# Designing a minibinder against KdsD

The target is bacterial arabinose 5-phosphate isomerase, KdsD.

Target sequence: MTTPVNQLLMQKGREIITIAPSATVFEAVQLMDAKNIGSLLVLNARGKIAGIFAERDCFRKVILAGKAPQDVPVKAVMTKKVIYAWPEMTVDECMALMTDKRIRHMPVLDHDEKILGIISIGDLVKFVASEQDAMIRNLEKYIEGSL

Starting binder: SEEEERREALALLLSLLFDFLIENADDLGENAEERFRERLRDFVAERSSSSSLSEFFTPESIEFILRFFKRIPELVKRLKKDERFIVVDDDDDE

This is the structural model for those sequences.
Amino acid sequence: MTTPVNQLLMQKGREIITIAPSATVFEAVQLMDAKNIGSLLVLNARGKIAGIFAERDCFRKVILAGKAPQDVPVKAVMTKKVIYAWPEMTVDECMALMTDKRIRHMPVLDHDEKILGIISIGDLVKFVASEQDAMIRNLEKYIEGSL
Amino acid sequence: SEEEERREALALLLSLLFDFLIENADDLGENAEERFRERLRDFVAERSSSSSLSEFFTPESIEFILRFFKRIPELVKRLKKDERFIVVDDDDDE
């Protein structure tokens, strides 16, 4: 899929939901639930990316660790080494990068470090499925017509 | 609609593929394809009795998933060679 990921962002919408590093995991989960999203960008007071917090982090690093979400700040359990994509990277390249880095969420930044949006592997999968289903159906029609 | 169901079925197969690739990223050696094929057969079998979407796990969609399985590692190698698209490394001093 050679489509730039920026095209996916335009179709998905570019609302970016963020949280402070000092917020509790409980507050983060409440926000994710209210917005029906699986991850948050963690921004410091200067608006710079401090990390990513995902539902998997809550389950694996708080709940299974026997901690109370109300007592844990997001900064203690968030992913601090943030991997991001450029808007001109292709959907396939984003999927490959997520696979290699074992990540399921990735911000998209322009070359001035402006945050353009967030993509998930679910977003990429749905996009590829929609495009590839059309291609598979067209190939089936071509084969039938040529026989 | 039928088109939506076909797309949902393909998305499920792609999600299964990426769950497998991420979970096994350090062990994608020569037996990885057979392990994935086994995972895929189990997934399809589990859903065939409980989901109308199983009608859309067609040979064509399964073939695409298996081709995608082989393509992702190749794309990863290309990304590591293209410095313009490598956005994080382990060396913060740079």
């Amino acid at each position: 899929m050679t489509t730039p990921v920026n095209q996916l962002l335009m179709q998905k919408g570019r609302e970016i939901i963020t949280i402070a590093p000092s917020a509790t995991v409980f507050e983060a989960v409440q926000l994710m639930d209210a917005k029906n999203i699986g991850s948050l960008l963690v921004l410091n007071a200067r608006g710079k990316i401090a990390g990513i917090f995902a539902e998997r982090d809550c389950f694996r690093k708080v709940i299974l660790a026997g901690k109370a979400p109300q007592d844990v700040p997001v900064k203690a359990v968030m992913t601090k080494k943030v991997i991001y994509a450029w808007p001109e990277m292709t959907v396939d390249e984003c999927m490959a990068l997520m696979t290699d880095k074992r990540i399921r969420h990735m911000p998209v930044l322009d070359h001035d470090e402006k945050i353009l949006g967030i993509i998930s592997i679910g977003d990429l999968v749905k996009f590829v499925a929609s495009e590839q289903d059309a291609m598979i159906r067209n190939l089936e029609k071509y084969i039938e017509g040529s026989l | 609609s039928e088109e939506e169901e076909r797309r949902e079925a393909l998305a499920l197969l792609l999600s299964l593929l990426f769950d497998f690739l991420i979970e096994n990223a350090d062990d994608l050696g020569e037996n990885a394809e057979e392990r994935f094929r086994e995972r895929l057969r189990d997934f399809v079998a589990e859903r065939s009795s409980s989901s109308s979407l199983s009608e859309f796990f067609t040979p064509e969609s399964i073939e695409f998933i298996l081709r995608f399985f082989k393509r992702i590692p190749e794309l990863v190698k290309r990304l590591k060679k293209d410095e313009r698209f490598i956005v994080v490394d382990d060396d913060d001093d740079e």

All structures and effects on binding here are a prediction model's presumably reasonable guesses, and none has been measured.

## The binder's fourth and first helices

The first mutant, E60D, scores level with the starting design. Glu60, in the binder's fourth helix, sits near the target's Glu140, and the shorter aspartate makes no lasting contact with the target. Separating like charges is sensible chemistry, but this pair apparently costs little.

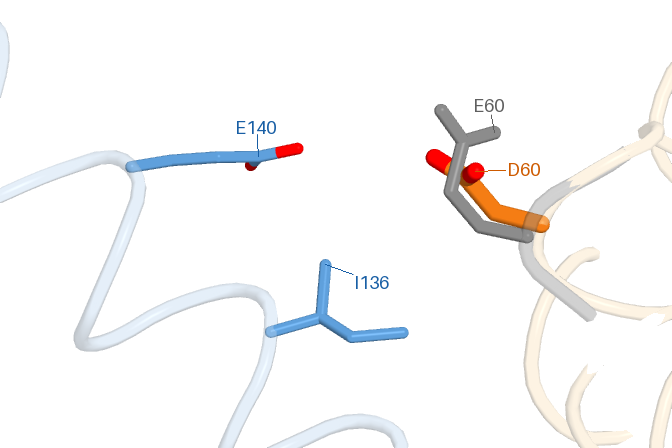
E60D beside target Ile136 and Glu140, with the old side chain in gray, the new one in orange and target residues in blue. Dashes in these pictures mark polar contacts in a single prediction; only those that persist from model to model count as bonds in the text.

With L10E, the modelled interface deteriorates sharply. Leu10, in the first helix, rests against the target's Ala129 and Gln132; with glutamate there, the model cannot place the binder reliably. The likely problem is that a nonpolar contact gives way to a charge that is costly to shield from water.

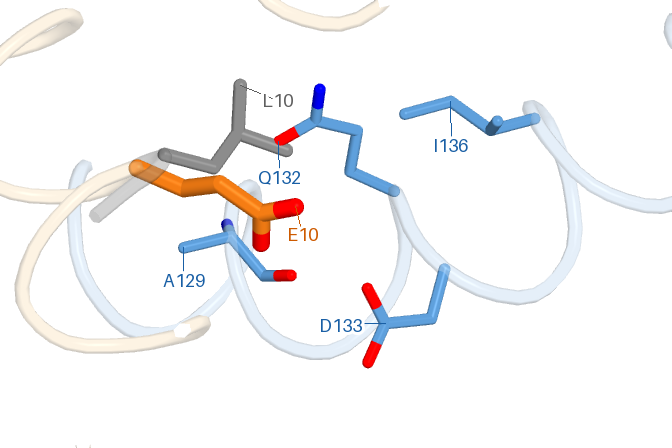
L10E with target Ala129, Gln132, Asp133 and Ile136.

## The C-terminal tail

V87L/V88M is predicted to be tolerated. In the binder's tail, Val87 lies against the target's Tyr84 and Trp86, a contact that leucine fails to keep. Val88 grazes the target's Lys81, Val82 and Tyr84, while methionine only brushes Tyr84. Losing these contacts without penalty suggests that they contribute little.

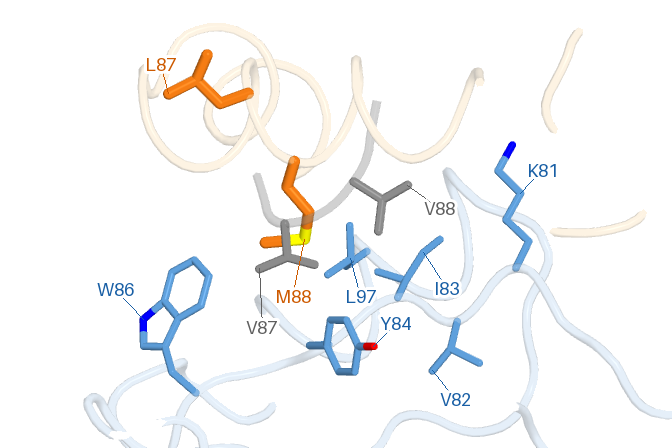
V87L/V88M with target Lys81, Val82, Ile83, Tyr84, Trp86 and Leu97.

V88L also leaves the score about where it was. Leucine reaches further than valine, settling against the target's Ile49, Val82 and Tyr84, and its backbone hydrogen-bonds to that of Val82. The added contacts do not explain the flat result, and the starting design remains the incumbent.

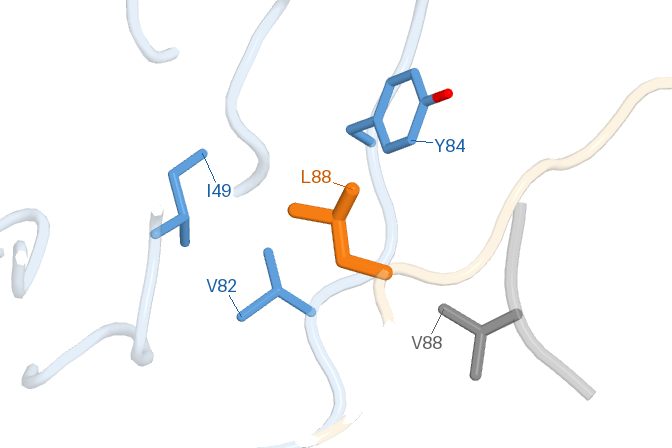
V88L with target Ile49, Val82 and Tyr84, the old binder overlaid on the new pose.

## The nonpolar faces of the helices

L10E/V76I comes out plainly behind in the prediction. This time Glu10 hydrogen-bonds to the target's Gln132, but it also lies near the negatively charged Asp133, another plausible reason for glutamate to fit poorly. In the fourth helix, Ile76 keeps valine's contacts with the target's Ala96 and Asp100 and adds Thr99. The setback is smaller than with L10E alone, so isoleucine may compensate in part, although its value alongside Leu10 is untested.

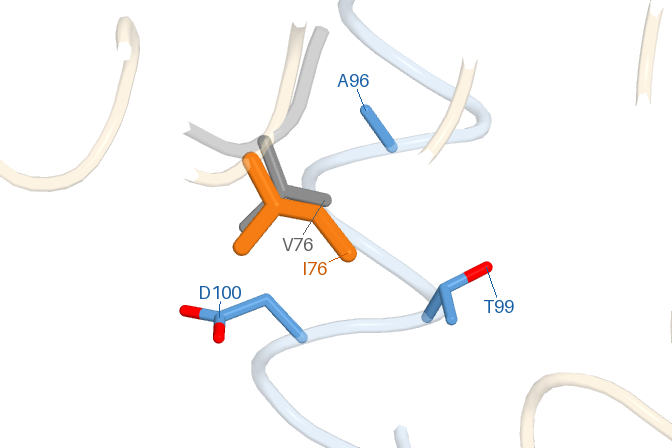
The V76I mutation with target Ala96, Thr99 and Asp100.

F18E/N24F is far inferior by the score. Phe18, in the first helix, covers the target's hydrophobic Met95 and Ile121, whereas the binder's Asn24 has no regular partner on the target. The mutant yields no trustworthy binding arrangement. Putting a carboxylate on that oily patch is the likelier cause, but the two mutations are not tested separately.

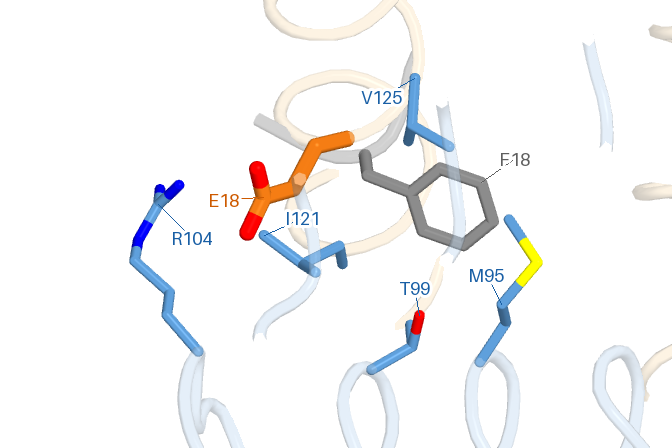
The F18E mutation, overlaid on the earlier design's pose, with target Met95, Thr99, Arg104, Ile121 and Val125.

## The tip of the first helix

E3I makes no appreciable difference to the prediction. The binder's Glu3 lies along the target's Arg137 and forms a salt bridge with it. Isoleucine keeps the side-by-side contact and gives up the charge pairing, which suggests that the bridge is dispensable.

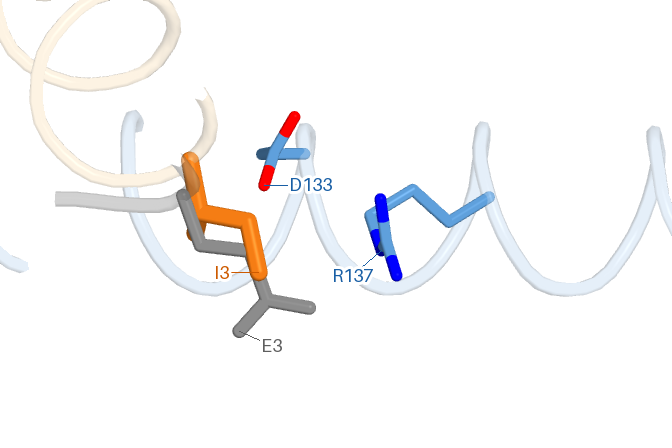
E3I with target Asp133 and Arg137.

E3L/R78A likewise ties with the incumbent. Leu3 loses hold of the target's Arg137 altogether. In the fourth helix, Arg78 only skims the target's Glu93, and alanine drops that contact. Neither original side chain looks essential.

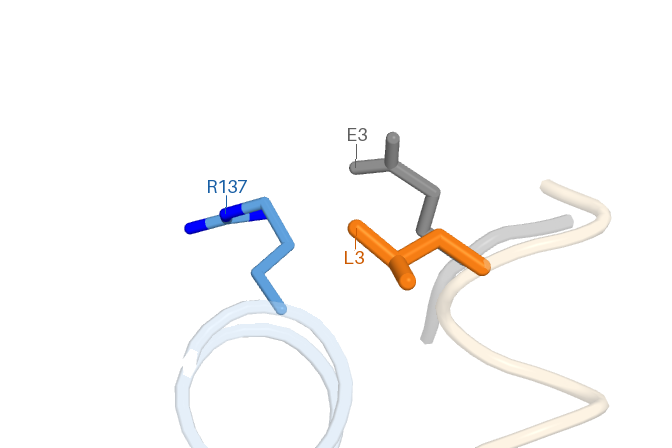
The E3L mutation with target Arg137.

## Around the target's Glu93 and Tyr84

R78Y/D89E is predicted to be neutral. Tyrosine, like alanine, finds no steady partner at position 78. In the tail, Asp89 has a glancing contact with the target's Lys81, while the longer glutamate leans on Tyr84. Neither change provides a new charge pairing, which may be why so little happens.

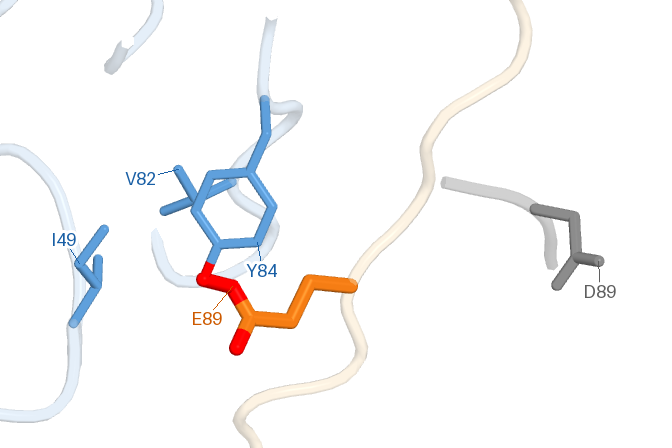
The D89E mutation with target Ile49, Val82 and Tyr84, the old binder overlaid on the new pose.

For F85Y, the score again holds steady. The tail's Phe85 sits against the target's Trp86 and Met89. Tyrosine, with its added hydroxyl, makes only faint contact with these and with nearby Tyr84, Glu93 and Leu97. Close packing of this ring seems optional.

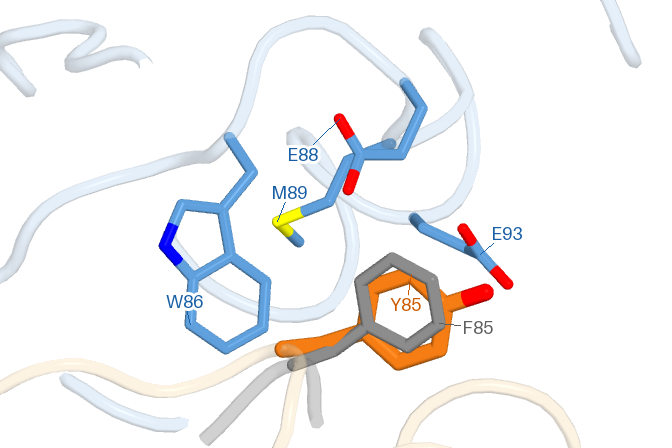
F85Y with target Trp86, Glu88, Met89 and Glu93.

## Facing the target's Asp133 and Arg137

E3S comes out ahead in the prediction and becomes the incumbent. In place of glutamate's salt bridge to the target's Arg137, serine hydrogen-bonds to both Arg137 and Asp133. Elsewhere, the binder's Arg6 now meets the target's Ile136, and its Phe68 meets Val128.

Simply removing the charge is unlikely to be the reason, since isoleucine and leucine bring no gain here. A better inference is that a small hydroxyl, able to donate and accept hydrogen bonds, suits the oppositely charged pair and lets the helix settle. The following mutants all carry Ser3.

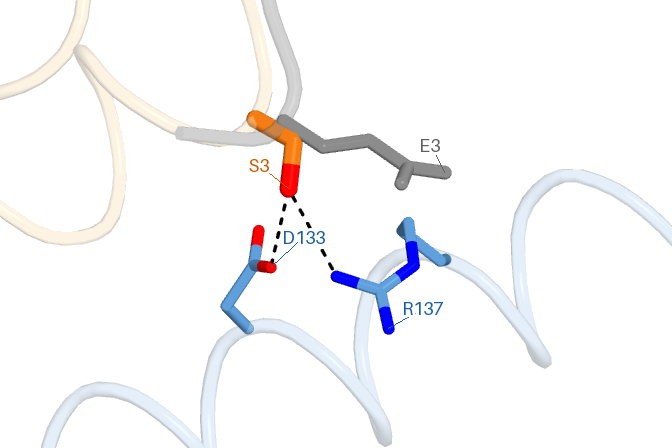
E3S with target Asp133 and Arg137.

## The tail and the end of the fourth helix

F85I/I86L is tolerated in the prediction, with no gain. In the new incumbent, Phe85 rests on the target's Leu97; isoleucine keeps that contact and adds Lys101. Ile86 only skirts target residues 82 to 84, whereas Leu86 lies against Tyr84 and makes a backbone hydrogen bond to it. A salt bridge from the binder's Arg6 to the target's Glu140 disappears. Phe85 having changed partners without being mutated suggests that the tail has no single preferred position.

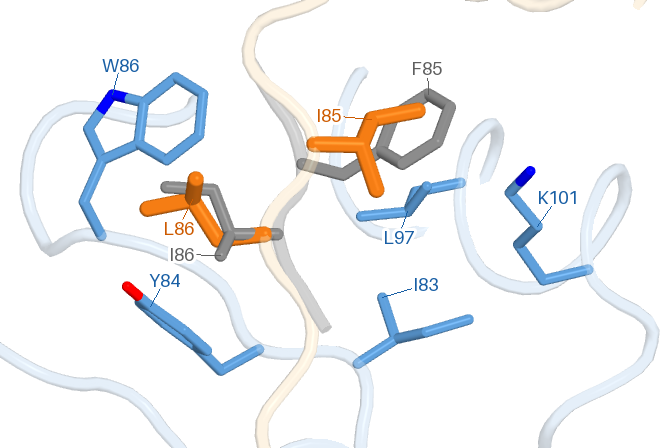
F85I/I86L with target Ile83, Tyr84, Trp86, Leu97 and Lys101.

L79I scores on a par with the incumbent. Both side chains, at the end of the fourth helix, contact the target's Glu93, Ala96 and Leu97, although the binder's Leu21 loses touch with the target's Thr99. This spot appears to accept either branching pattern.

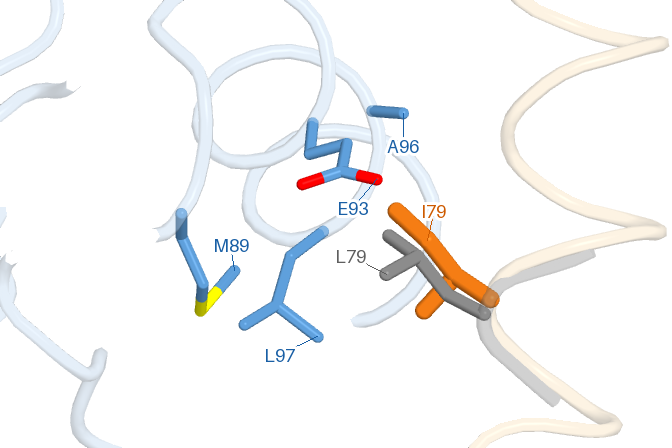
L79I with target Met89, Glu93, Ala96 and Leu97.

E94Q leaves the modelled interface no better or worse. Glu94, the binder's last residue, has no stable contact in this incumbent, and the neutral glutamine just grazes the target's Ala45. There is little here for a change of charge to disturb.

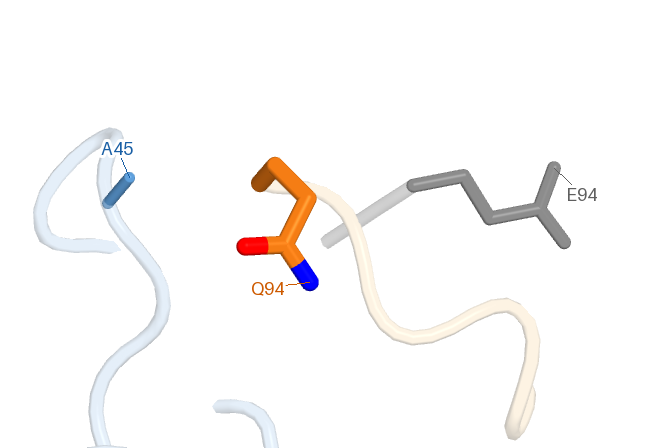
E94Q with target Ala45, the old binder overlaid on the new pose.

## Along the first helix and into its loop

R7N/D26R is predicted to be damaging. The binder's Arg7 lies over the target's Ser130 and Asp133 and forms a salt bridge with Asp133, despite being near the positive Arg137. Asparagine retains only the Ser130 contact. In the loop after the first helix, Asp26 pairs with the target's Arg102; Arg26 hydrogen-bonds to the backbone of target Asp100 but sets a positive charge beside Arg102.

The binder's Leu10 and Phe68 also lose their respective contacts with target Gln132 and Val128. New contacts, including a salt bridge from binder Glu23 to target Arg56, do not offset the losses. Broken charge pairing is a plausible cause, though either mutation could be responsible.

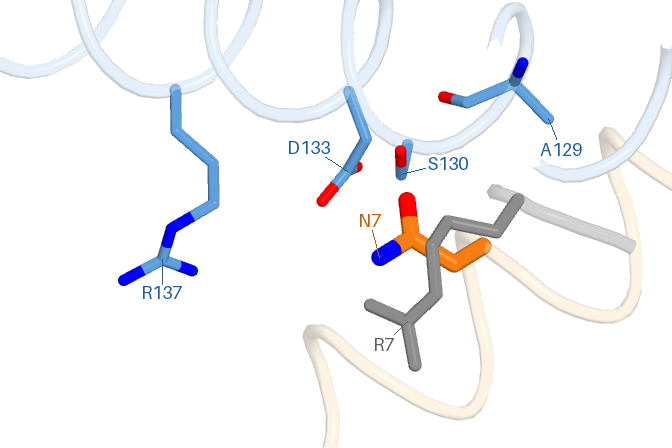
The R7N mutation with target Ala129, Ser130, Asp133 and Arg137.

A11T/F18M is superior by the score and takes over as the incumbent. Ala11 lightly contacts the target's Val125 and Ala129, and threonine extends that light touch to Lys126. Met18 covers the same target residues as phenylalanine, Met95 and Ile121. Nearby, the binder's Ile22 gains a backbone hydrogen bond to the target's Arg102, and target Thr99 now meets the binder's Ala25 and Val76 while losing Ile72.

Flexible methionine may let the helix seat better while keeping the patch nonpolar, which glutamate would not do. Threonine could equally contribute by filling a little more space, so the credit belongs to the pair. Both are carried forward with Ser3.

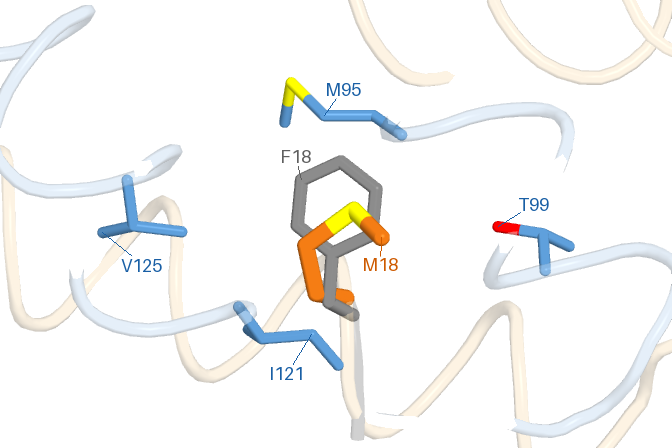
The F18M mutation with target Met95, Thr99, Ile121 and Val125.

## The fourth helix and the C-terminus

L79I/E94Q draws level with this incumbent in the prediction. Ile79 preserves leucine's contacts with the target's Ala96 and Leu97. The binder's Glu94 now has a salt bridge to the target's Lys75, which glutamine loses at no evident cost. The result agrees with the earlier tests of each mutation alone.

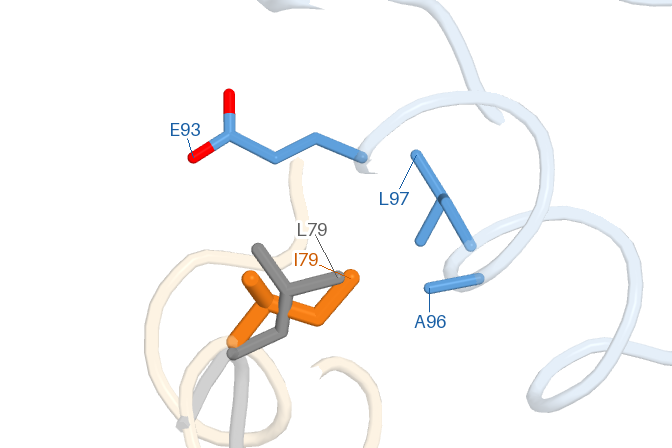
The L79I mutation with target Glu93, Ala96 and Leu97.

## What KdsD wants from a binder

The best design carries E3S/A11T/F18M. It comes out far ahead of the start in the prediction, with a confidently modelled interface.

Best design: SESEERREALTLLLSLLMDFLIENADDLGENAEERFRERLRDFVAERSSSSSLSEFFTPESIEFILRFFKRIPELVKRLKKDERFIVVDDDDDE

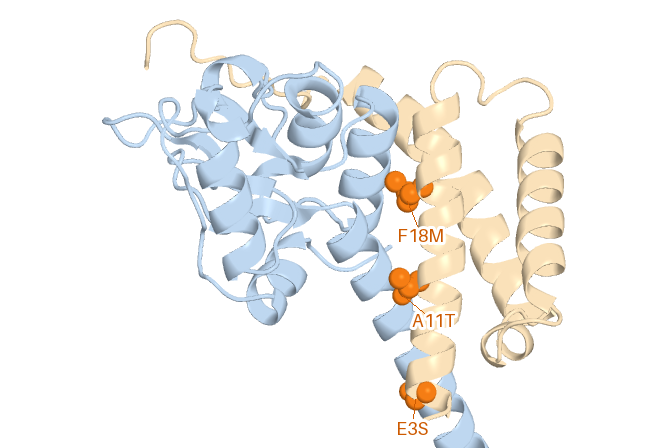
The whole final complex, with the target in pale blue, the binder in pale orange and side chains that differ from the start as orange spheres.

The predictions favor a nonpolar face on the binder's first helix. Leu10 covers the target's Ala129 and Gln132, Leu14 covers Val125, Val128 and Ala129, and Met18, best accompanied by Thr11, covers Met95 and Ile121. The binder's Leu21 and Ile22 extend this face toward target Thr99 and Arg102. From the fourth helix, Phe64, Phe68, Ile72, Leu75, Val76 and Leu79 supply further nonpolar contact, mainly with target residues 92 to 100, Val128 and Gln132. Most of these are untested by mutation, though position 79 accepts isoleucine.

Around that core, the predictions favor complementary polar groups: a small hydroxyl at binder position 3 by the target's Asp133 and Arg137, Arg7 facing Asp133, and Asp26 facing Arg102. The model also pairs the binder's Arg6, Asp19, Arg71 and Lys80 with the target's Asp133, Arg104, Asp92 and Asp100, respectively, although their importance is untested.

They argue against glutamate at position 10, probably against it at 18, and against giving up Arg7 and Asp26 together. The changes tried at positions 60 and 78 and in the tail bring no predicted benefit, even when they add contacts.